# Interface substitutions in a minibinder against UPF0102 protein VR68_01980

The target is the bacterial UPF0102 protein VR68_01980.

Target sequence: MYLTRERISLGRAGEEYAAKYLQKRGFRIVERNFRCKLGELDIVARDGPFLVFTEVRSMTGKAFGSPQESITDKKKKKLRQVAQFYAKFRNVGDTPMRFDVVAITADSGGNVIKLDHIVNAL

Starting binder sequence: EEDDDDDDLAALFEEFWAQFLEELRKVAGSKNSEERMRRIIRRRMRNFIELMRLLEEDEEEEQ

In silico complex, binder last:
């Protein structure tokens, strides 16, 4: 069964869950959905002295059935370039930066059944 | 296609410029405002040059 409009909004629901999770863990959300010619950043947040760029991944049904790419070297380089662009663009100064992943698994009804926070995933 | 990318980039740099002006406005009228403004200008110019370098580097890698 395809619920086309709900599938289109699942990314937003997953990102919202991730943002709330991070806030409850003491992160301060700085910005979401930053876009530039080099690429995108889902969530930018602060965790103590770190500026943390968090990639949000959402899956419904079976997380193991999808070809979930490990992050390639090319993707890692691109994410670092976008983060450098962001830091200069927003004038954040010399601050340690980190990349995290929040992976959300939801059931067919859209309920979150699992959240994995992978710190320092690059 | 290319026009959409240019519009997005223009909007992004309008935001950069607005932040720059706001920083200057915050120090206007304060002690040592001229020195503080010069520091802001130098930092923002350095950032702008680096932003252009990152965009140029990305274009070269696509070829």
């Amino acid at each position: 069964m395809y619920l086309t409009r709900e599938r289109i909004s699942l990314g937003r629901a997953g990102e919202e869950y991730a943002a709330k999770y991070l806030q409850k863990r003491g992160f301060r959300i700085v910005e979401r959905n930053f876009r530039c010619k080099l690429g995108e950043l889902d969530i930018v947040a602060r965790d103590g002295p770190f500026l943390v760029f968090t990639e949000v991944r959402s899956m419904t049904g079976k997380a193991f059935g999808s070809p979930q790419e490990s992050i390639t070297d090319k993707k890692k380089k691109k994410l670092r370039q976008v983060a450098q662009f962001y830091a200069k663009f927003r004038n954040v100064g010399d601050t340690p930066m980190r990349f995290d992943v929040v992976a959300i698994t939801a059931d067919s009804g859209g309920n979150v059944i699992k959240l994995d926070h992978i710190v320092n995933a690059l | 296609e290319e026009d959409d990318d240019d519009d997005d980039l223009a909007a992004l740099f309008e935001e950069f410029w607005a932040q720059f002006l706001e920083e200057l406005r915050k120090v206007a009228g304060s002690k040592n405002s001229e020195e503080r403004m010069r520091r802001i200008i130098r930092r923002r110019m350095r950032n702008f040059i680096e932003l252009m370098r990152l965009l140029e580097e990305d274009e070269e890698e696509e070829q």

All structures and outcomes are computed predictions, with no experimental confirmation.

## The helix faces over target Phe85 and Phe89

In trial 1, scoring of F16H, S33G and R53A places predicted binding below that of the parent sequence, here the starting design. Binder Phe16 rests against target Phe89, whereas Ser33 and Arg53 make no lasting contact. A more polar histidine may suit that aromatic neighbour less well, but the variant cannot be placed reliably.

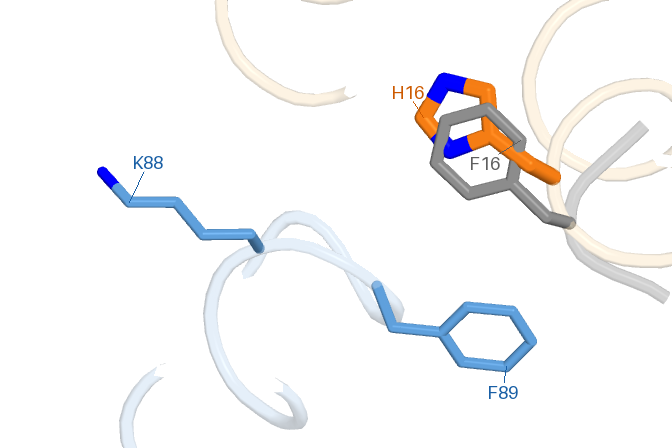
F16H beside target Lys88 and Phe89, with the old side chain gray, the new one orange and target residues blue. Here and below, any dashes link polar atoms that lie close in one sampled model; the text follows the consensus of the predictions, so the two can differ.

In trial 2, F13Y, L55R and E61K are a predicted loss for binding. Binder Phe13 only grazes the target, but Leu55 lies against target Lys37, Leu38 and Phe85, and binder Glu61 pairs with target Lys77. The new positive charges could be repelled by these lysines, although their arrangement is uncertain.

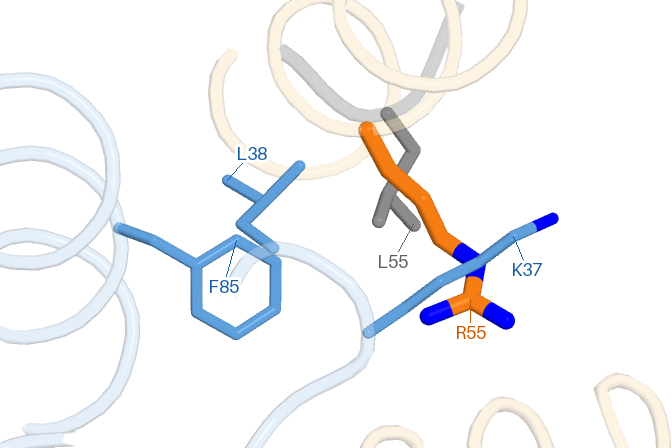
L55R laid onto the earlier design's pose, with target Lys37, Leu38 and Phe85.

The F13L, I49A and R53A variant of trial 3 is predicted to bind about as tightly as the parent sequence, which is retained. No dependable pose emerges. Binder Phe13 merely brushes target Phe85 and Phe89, and the other two positions have no steady partner, which may explain why smaller side chains are tolerated.

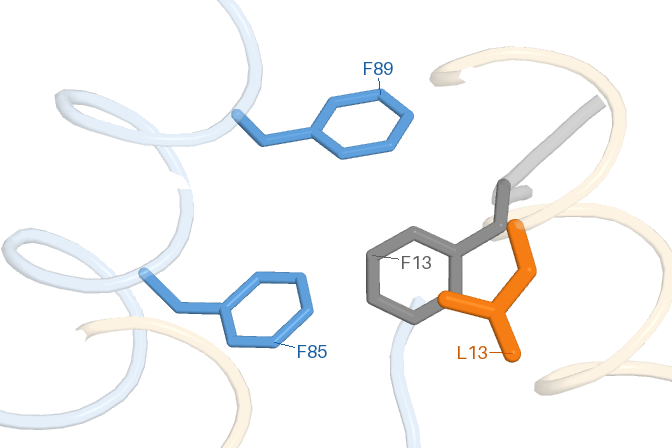
F13L beside target Phe85 and Phe89.

For L12F, R43H and L54F in trial 4, the prediction is, in a word, worse. Binder Leu12 touches target Cys36, Phe85 and Phe89, binder Leu54 meets target Gln84 and Phe85, and binder Arg43 hydrogen-bonds to target Asn91. The rings might crowd the interface, or histidine might fall short of Asn91, but the complex is too uncertain to tell.

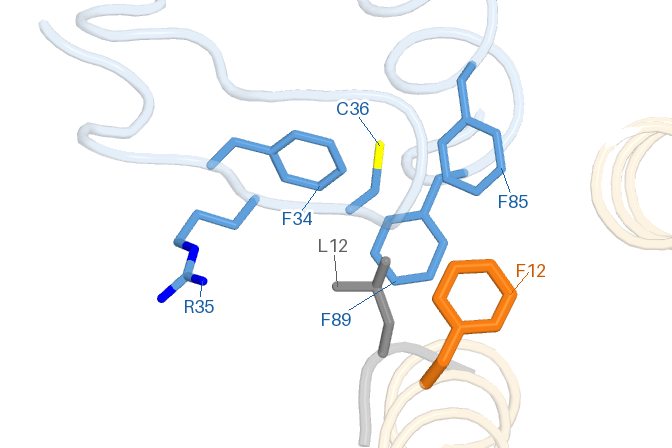
L12F among target Phe34, Arg35, Cys36, Phe85 and Phe89.

Carrying F16V, L54Q and D58I in trial 5, the binder forms a weaker predicted interaction than the parent sequence. Its placement is unresolved, but each swap has a plausible cost. Valine offers target Phe89 less surface, glutamine brings polarity near target Phe85, and isoleucine cannot reproduce the aspartate's salt bridge to target Lys78.

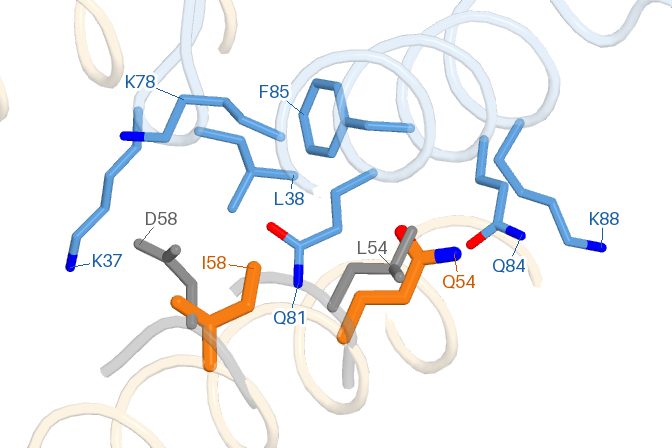
D58I and L54Q with target Leu38, Lys78, Gln84 and Phe85.

In trial 6, scoring of E23V, L54F and E59V puts modelled binding below that of the parent sequence, without a reliable pose. Binder Glu23 hardly reaches target Asn91, whereas removing binder Glu59 forfeits a salt bridge to target Lys37. L54F now appears in two unfavorable variants, though never alone.

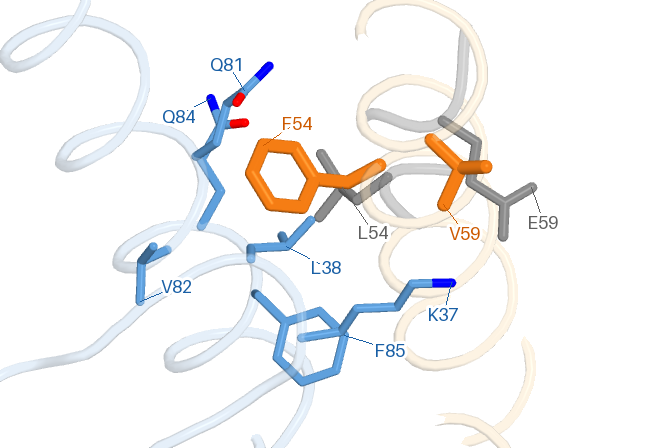
L54F and E59V laid onto the earlier design's pose, with target Lys37, Gln84 and Phe85.

## Target Phe34, Cys36 and the adjoining aromatic patch

In trial 7, L12F, F48L and L51M are a large predicted gain for binding, and the variant becomes the parent sequence. Binder Phe12 keeps the leucine's partners and also reaches target Phe34. Binder Met51 meets target Phe85, Lys88 and Phe89 as leucine does, though its flexible, unbranched chain may fit them better. Binder position 48 has no steady contact before or after, so any effect there is probably indirect. No single swap can be credited.

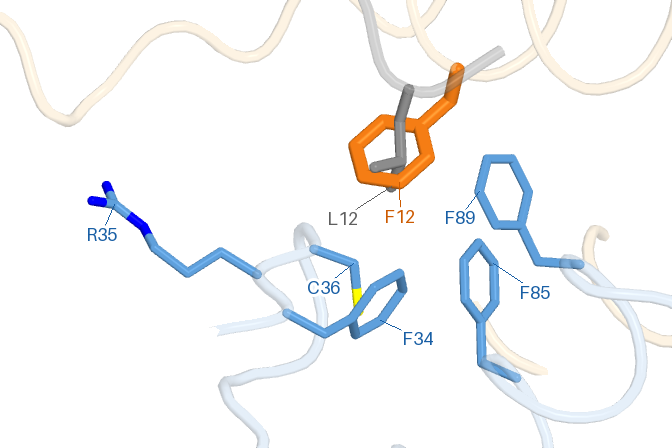
L12F with target Phe34, Arg35, Cys36, Phe85 and Phe89.

The L9T, F12L and Q19R variant of trial 8 is predicted to bind more tightly than the parent sequence and replaces it. The restored binder Leu12 holds target Phe34, Cys36 and Phe89 but releases Phe85, so reaching Phe34 does not require a ring. Binder Thr9 grazes target Lys37, with which binder Glu59 regains its original salt bridge. That pairing may help, whereas binder Arg19 lies near the like-charged target Arg90 and offers no obvious benefit.

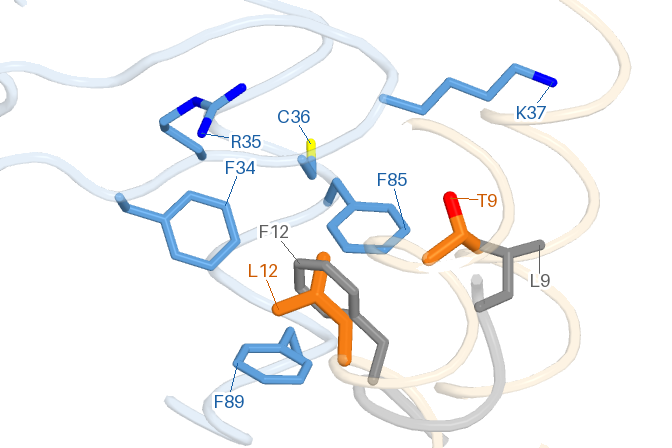
F12L and L9T with target Phe34, Cys36, Lys37, Phe85 and Phe89.

## Around target Lys88, Arg90 and Asn91

For D8W, N47Y and M51D in trial 9, the prediction is, in short, far worse. In the parent sequence, binder Asp8 skims target Arg35, and binder Asn47 hydrogen-bonds to target Asn91 and the Lys88 backbone. Tyrosine could disrupt those bonds, while aspartate at binder position 51 would press a charge against target Phe85 and Phe89. Without a trustworthy pose, both explanations remain tentative.

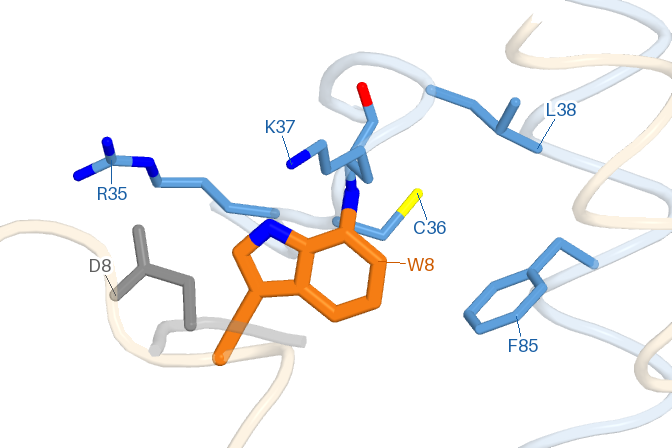
D8W near target Arg35, Cys36, Lys37 and Leu38.

Carrying E15Q, N47D and E59L in trial 10, the binder makes a weaker computed interaction than the parent sequence. Salt bridges from binder Glu15 to target Arg90 and from binder Glu59 to target Lys37 disappear, as does the packing of binder Arg43 against target Asn91. Binder Asp47 trades the asparagine's hydrogen bonds for a salt bridge to target Lys88. This bridge and new hydrogen bonds from binder Glu23 and Arg44 apparently fail to compensate.

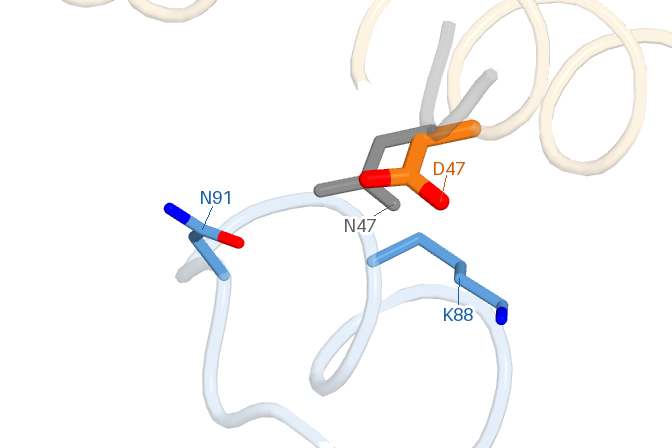
N47D beside target Lys88 and Asn91.

In trial 11, scoring of E15Y, R43Q and N47D places predicted binding far below that of the parent sequence. Binder Tyr15 stays against target Phe89 but offers Arg90 a hydrogen bond in place of a salt bridge. Binder positions 43 and 47 both lose their hydrogen bonds to target Asn91. This polar network seems to matter, even with binder Arg44 taking over the bond to the target Lys88 backbone.

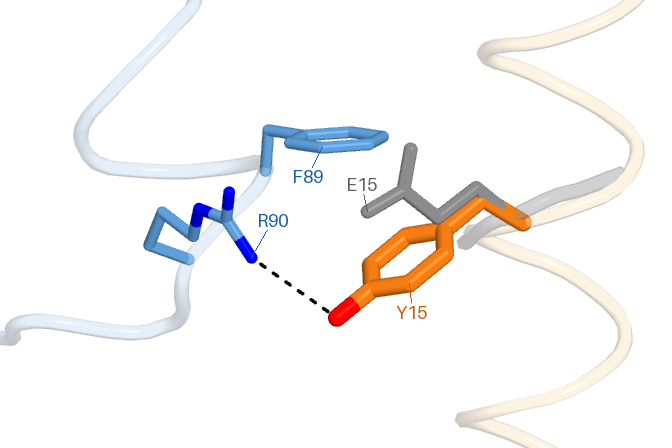
E15Y beside target Phe89 and Arg90.

## The hydrophobic centre and its charged flanks

In trial 12, T9H, L12V and E15Q are a large predicted loss for binding. Binder Val12 contacts target Phe85 and Phe89 but misses Phe34 and Cys36, suggesting that it is too short to span the patch. Binder Gln15 again lacks the salt bridge to target Arg90, and position 9 loses its faint touch on target Lys37.

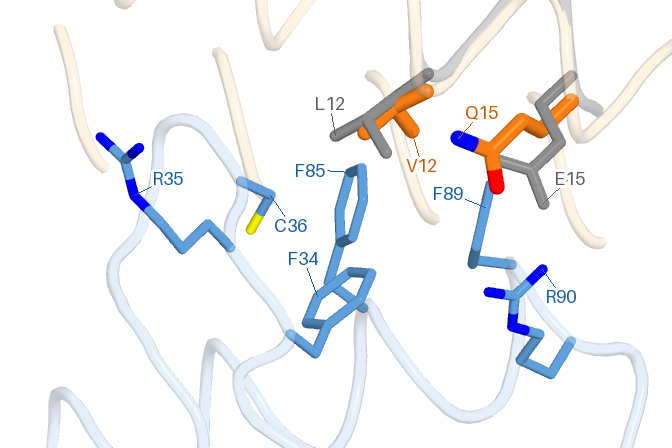
L12V and E15Q with target Phe34, Cys36, Phe85, Phe89 and Arg90.

The L12F, R44Q and E61Q variant of trial 13 is predicted to bind far less tightly than the parent sequence. Binder Phe12 adds contact with target Arg35 and Phe85, and binder Gln44 still meets target Asn91. The cost may instead be polar: binder Gln61 cannot form the salt bridge to target Lys77, binder Asn47 loses its backbone hydrogen bond, and target Lys37 switches from binder Glu59 to Asp5.

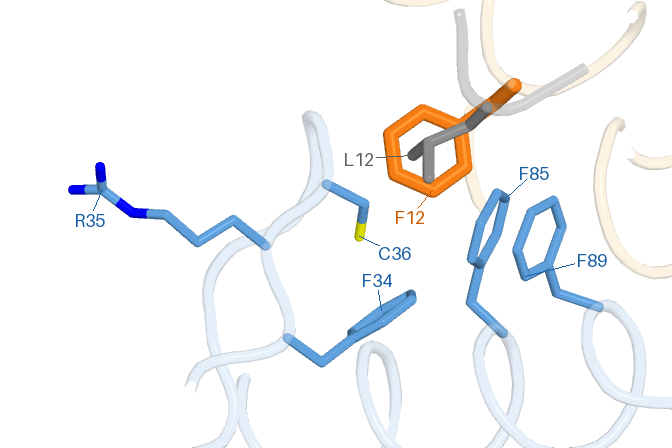
L12F beside target Phe34, Arg35, Cys36, Phe85 and Phe89.

For R44N, L55W and E61W in trial 14, the computed verdict is simply much worse. The shorter binder Asn44 leaves target Asn91, and binder Trp61 only skims target Lys77, with no salt bridge. Binder Trp55 keeps target Phe85 but exchanges Leu38 for Lys37. Added bulk appears to be a poor substitute for matched shape and charge.

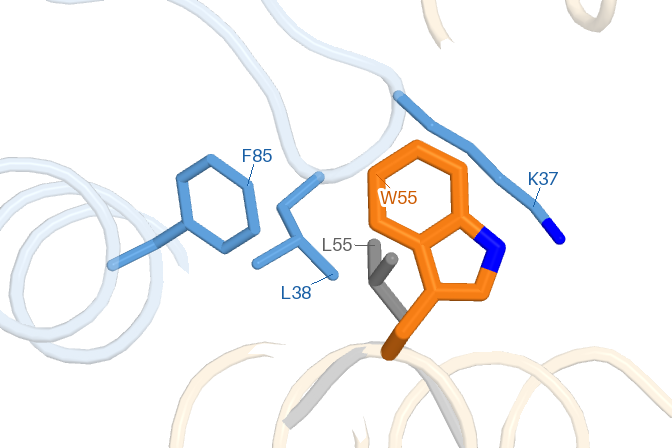
L55W with target Lys37, Leu38 and Phe85.

Carrying R19E, E50W and E61H in trial 15, the binder is expected to interact more weakly than the parent sequence. Binder Glu19 turns a like-charge approach to target Arg90 into a salt bridge, and binder Trp50 remains against target Lys88. Binder His61, however, loses target Lys77 entirely. That loss, or the removal of negative charge near Lys88, may outweigh the new pair.

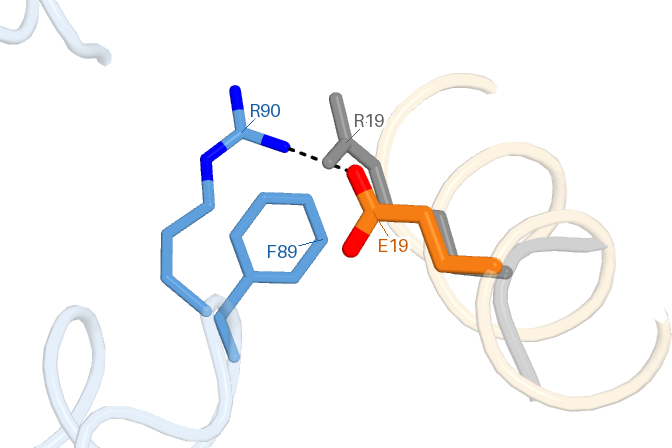
R19E beside target Phe89 and Arg90.

In trial 16, scoring of E15Y, R19W and D58A leaves predicted binding far below that of the parent sequence. The swaps remove the acids that pair with target Arg90 and Lys78, and introduce two large rings a helical turn apart. Crowding near Arg90 is possible, but the bound arrangement is undetermined.

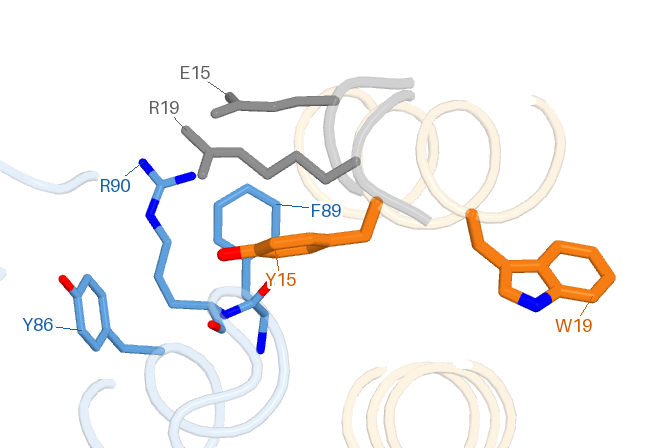
E15Y and R19W laid onto the earlier design's pose, with target Tyr86, Phe89 and Arg90.

## The rim of the interface

In trial 17, R44H, E50M and E57R are a modelled loss for binding. Binder His44 loses the arginine's contact with target Asn91, and position 57 gives up a marginal one with target Gln81. Binder Met50 still lies along target Lys88. Removing two acids may also reduce attraction to this lysine-rich surface.

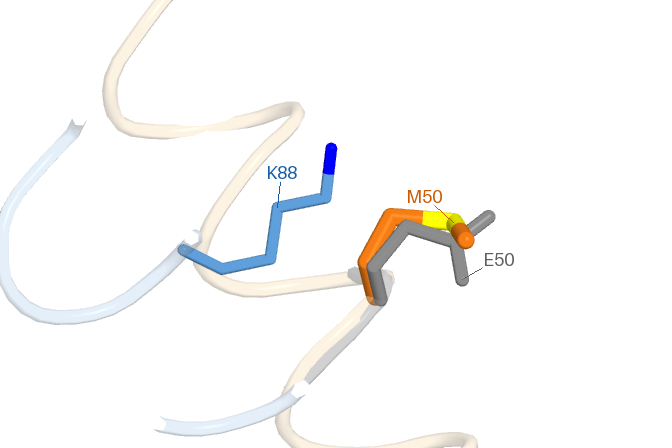
E50M beside target Lys88.

The D8I, D58A and E60A variant of trial 18 is predicted to bind more tightly than the parent sequence and is carried forward. Where aspartate only grazes target Arg35, binder Ile8 settles against Arg35 and Cys36, and binder Asp5 gains contact with target Lys37. Binder Ala58 gives up the salt bridge to target Lys78 and most contact with Leu38, while position 60 remains unengaged. The added packing plausibly outweighs these losses, although no swap is tested alone.

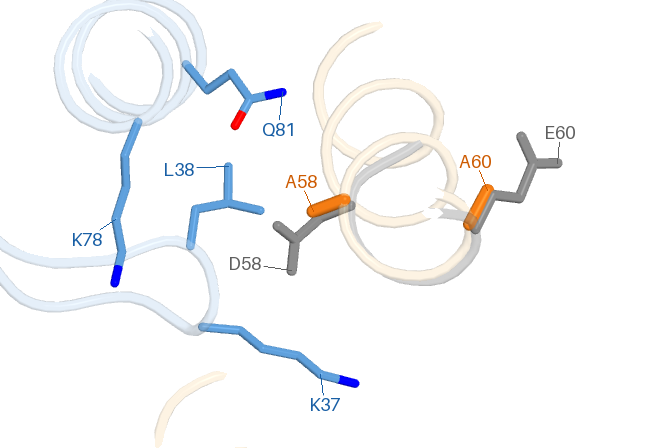
D58A and E60A with target Lys37, Leu38, Lys78 and Gln81.

For T9L, K26S and R44Y in trial 19, the prediction is, in a word, worse. Binder Tyr44 loses target Asn91, position 9 no longer brushes target Lys37, and position 26 has no steady partner either way. Contacts of binder Asp5 with target Lys37 and binder Ile8 with target Cys36 also lapse, suggesting a looser fit at both edges.

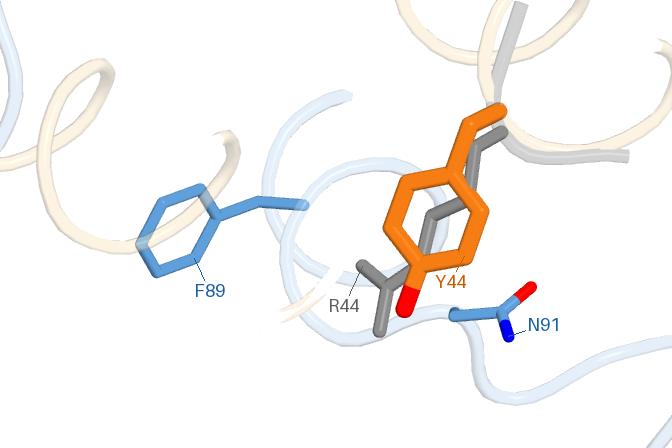
R44Y near target Phe89 and Asn91.

## The interface as a whole

The best design is that of trial 18, with far stronger predicted binding than the starting design. It carries D8I, L9T, Q19R, F48L, L51M, D58A and E60A.

Final binder sequence: EEDDDDDITAALFEEFWARFLEELRKVAGSKNSEERMRRIIRRRMRNLIEMMRLLEEAEAEEQ

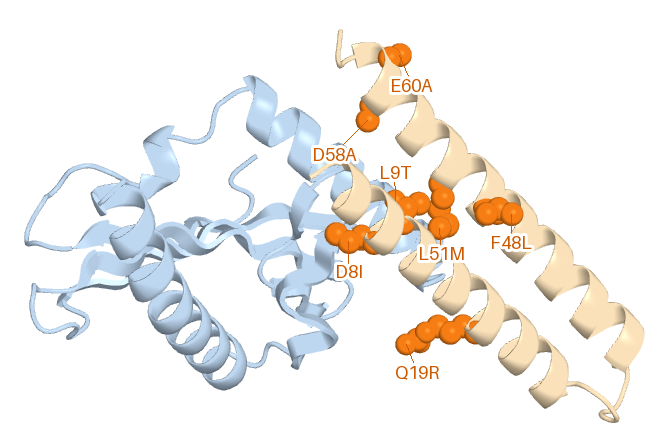
The final complex, with the target pale blue, the binder pale orange and side chains that differ from the start as orange spheres.

Because every trial combines swaps, preferences at single positions are inferences. The predictions favor a hydrophobic face over target Phe85 and Phe89, built from binder Leu12, Phe16, Met51, Leu54 and Leu55. Binder position 12 appears to need at least leucine's length to reach target Phe34 and Cys36, while phenylalanine gives no consistent advantage. A nonpolar residue such as binder Ile8 extends the face along target Arg35 and Cys36.

Around this centre, the predictions favor acids at binder positions 15, 59 and 61, opposite target Arg90, Lys37 and Lys77, respectively. They also favor keeping binder Arg43, Arg44, Asn47 and Glu50 around target Lys88 and Asn91. The salt bridge to target Lys78 appears dispensable. They disfavor variants that put polar or charged groups into the hydrophobic face, shorten the arginines facing Asn91, or replace the flanking polar partners with bulky rings.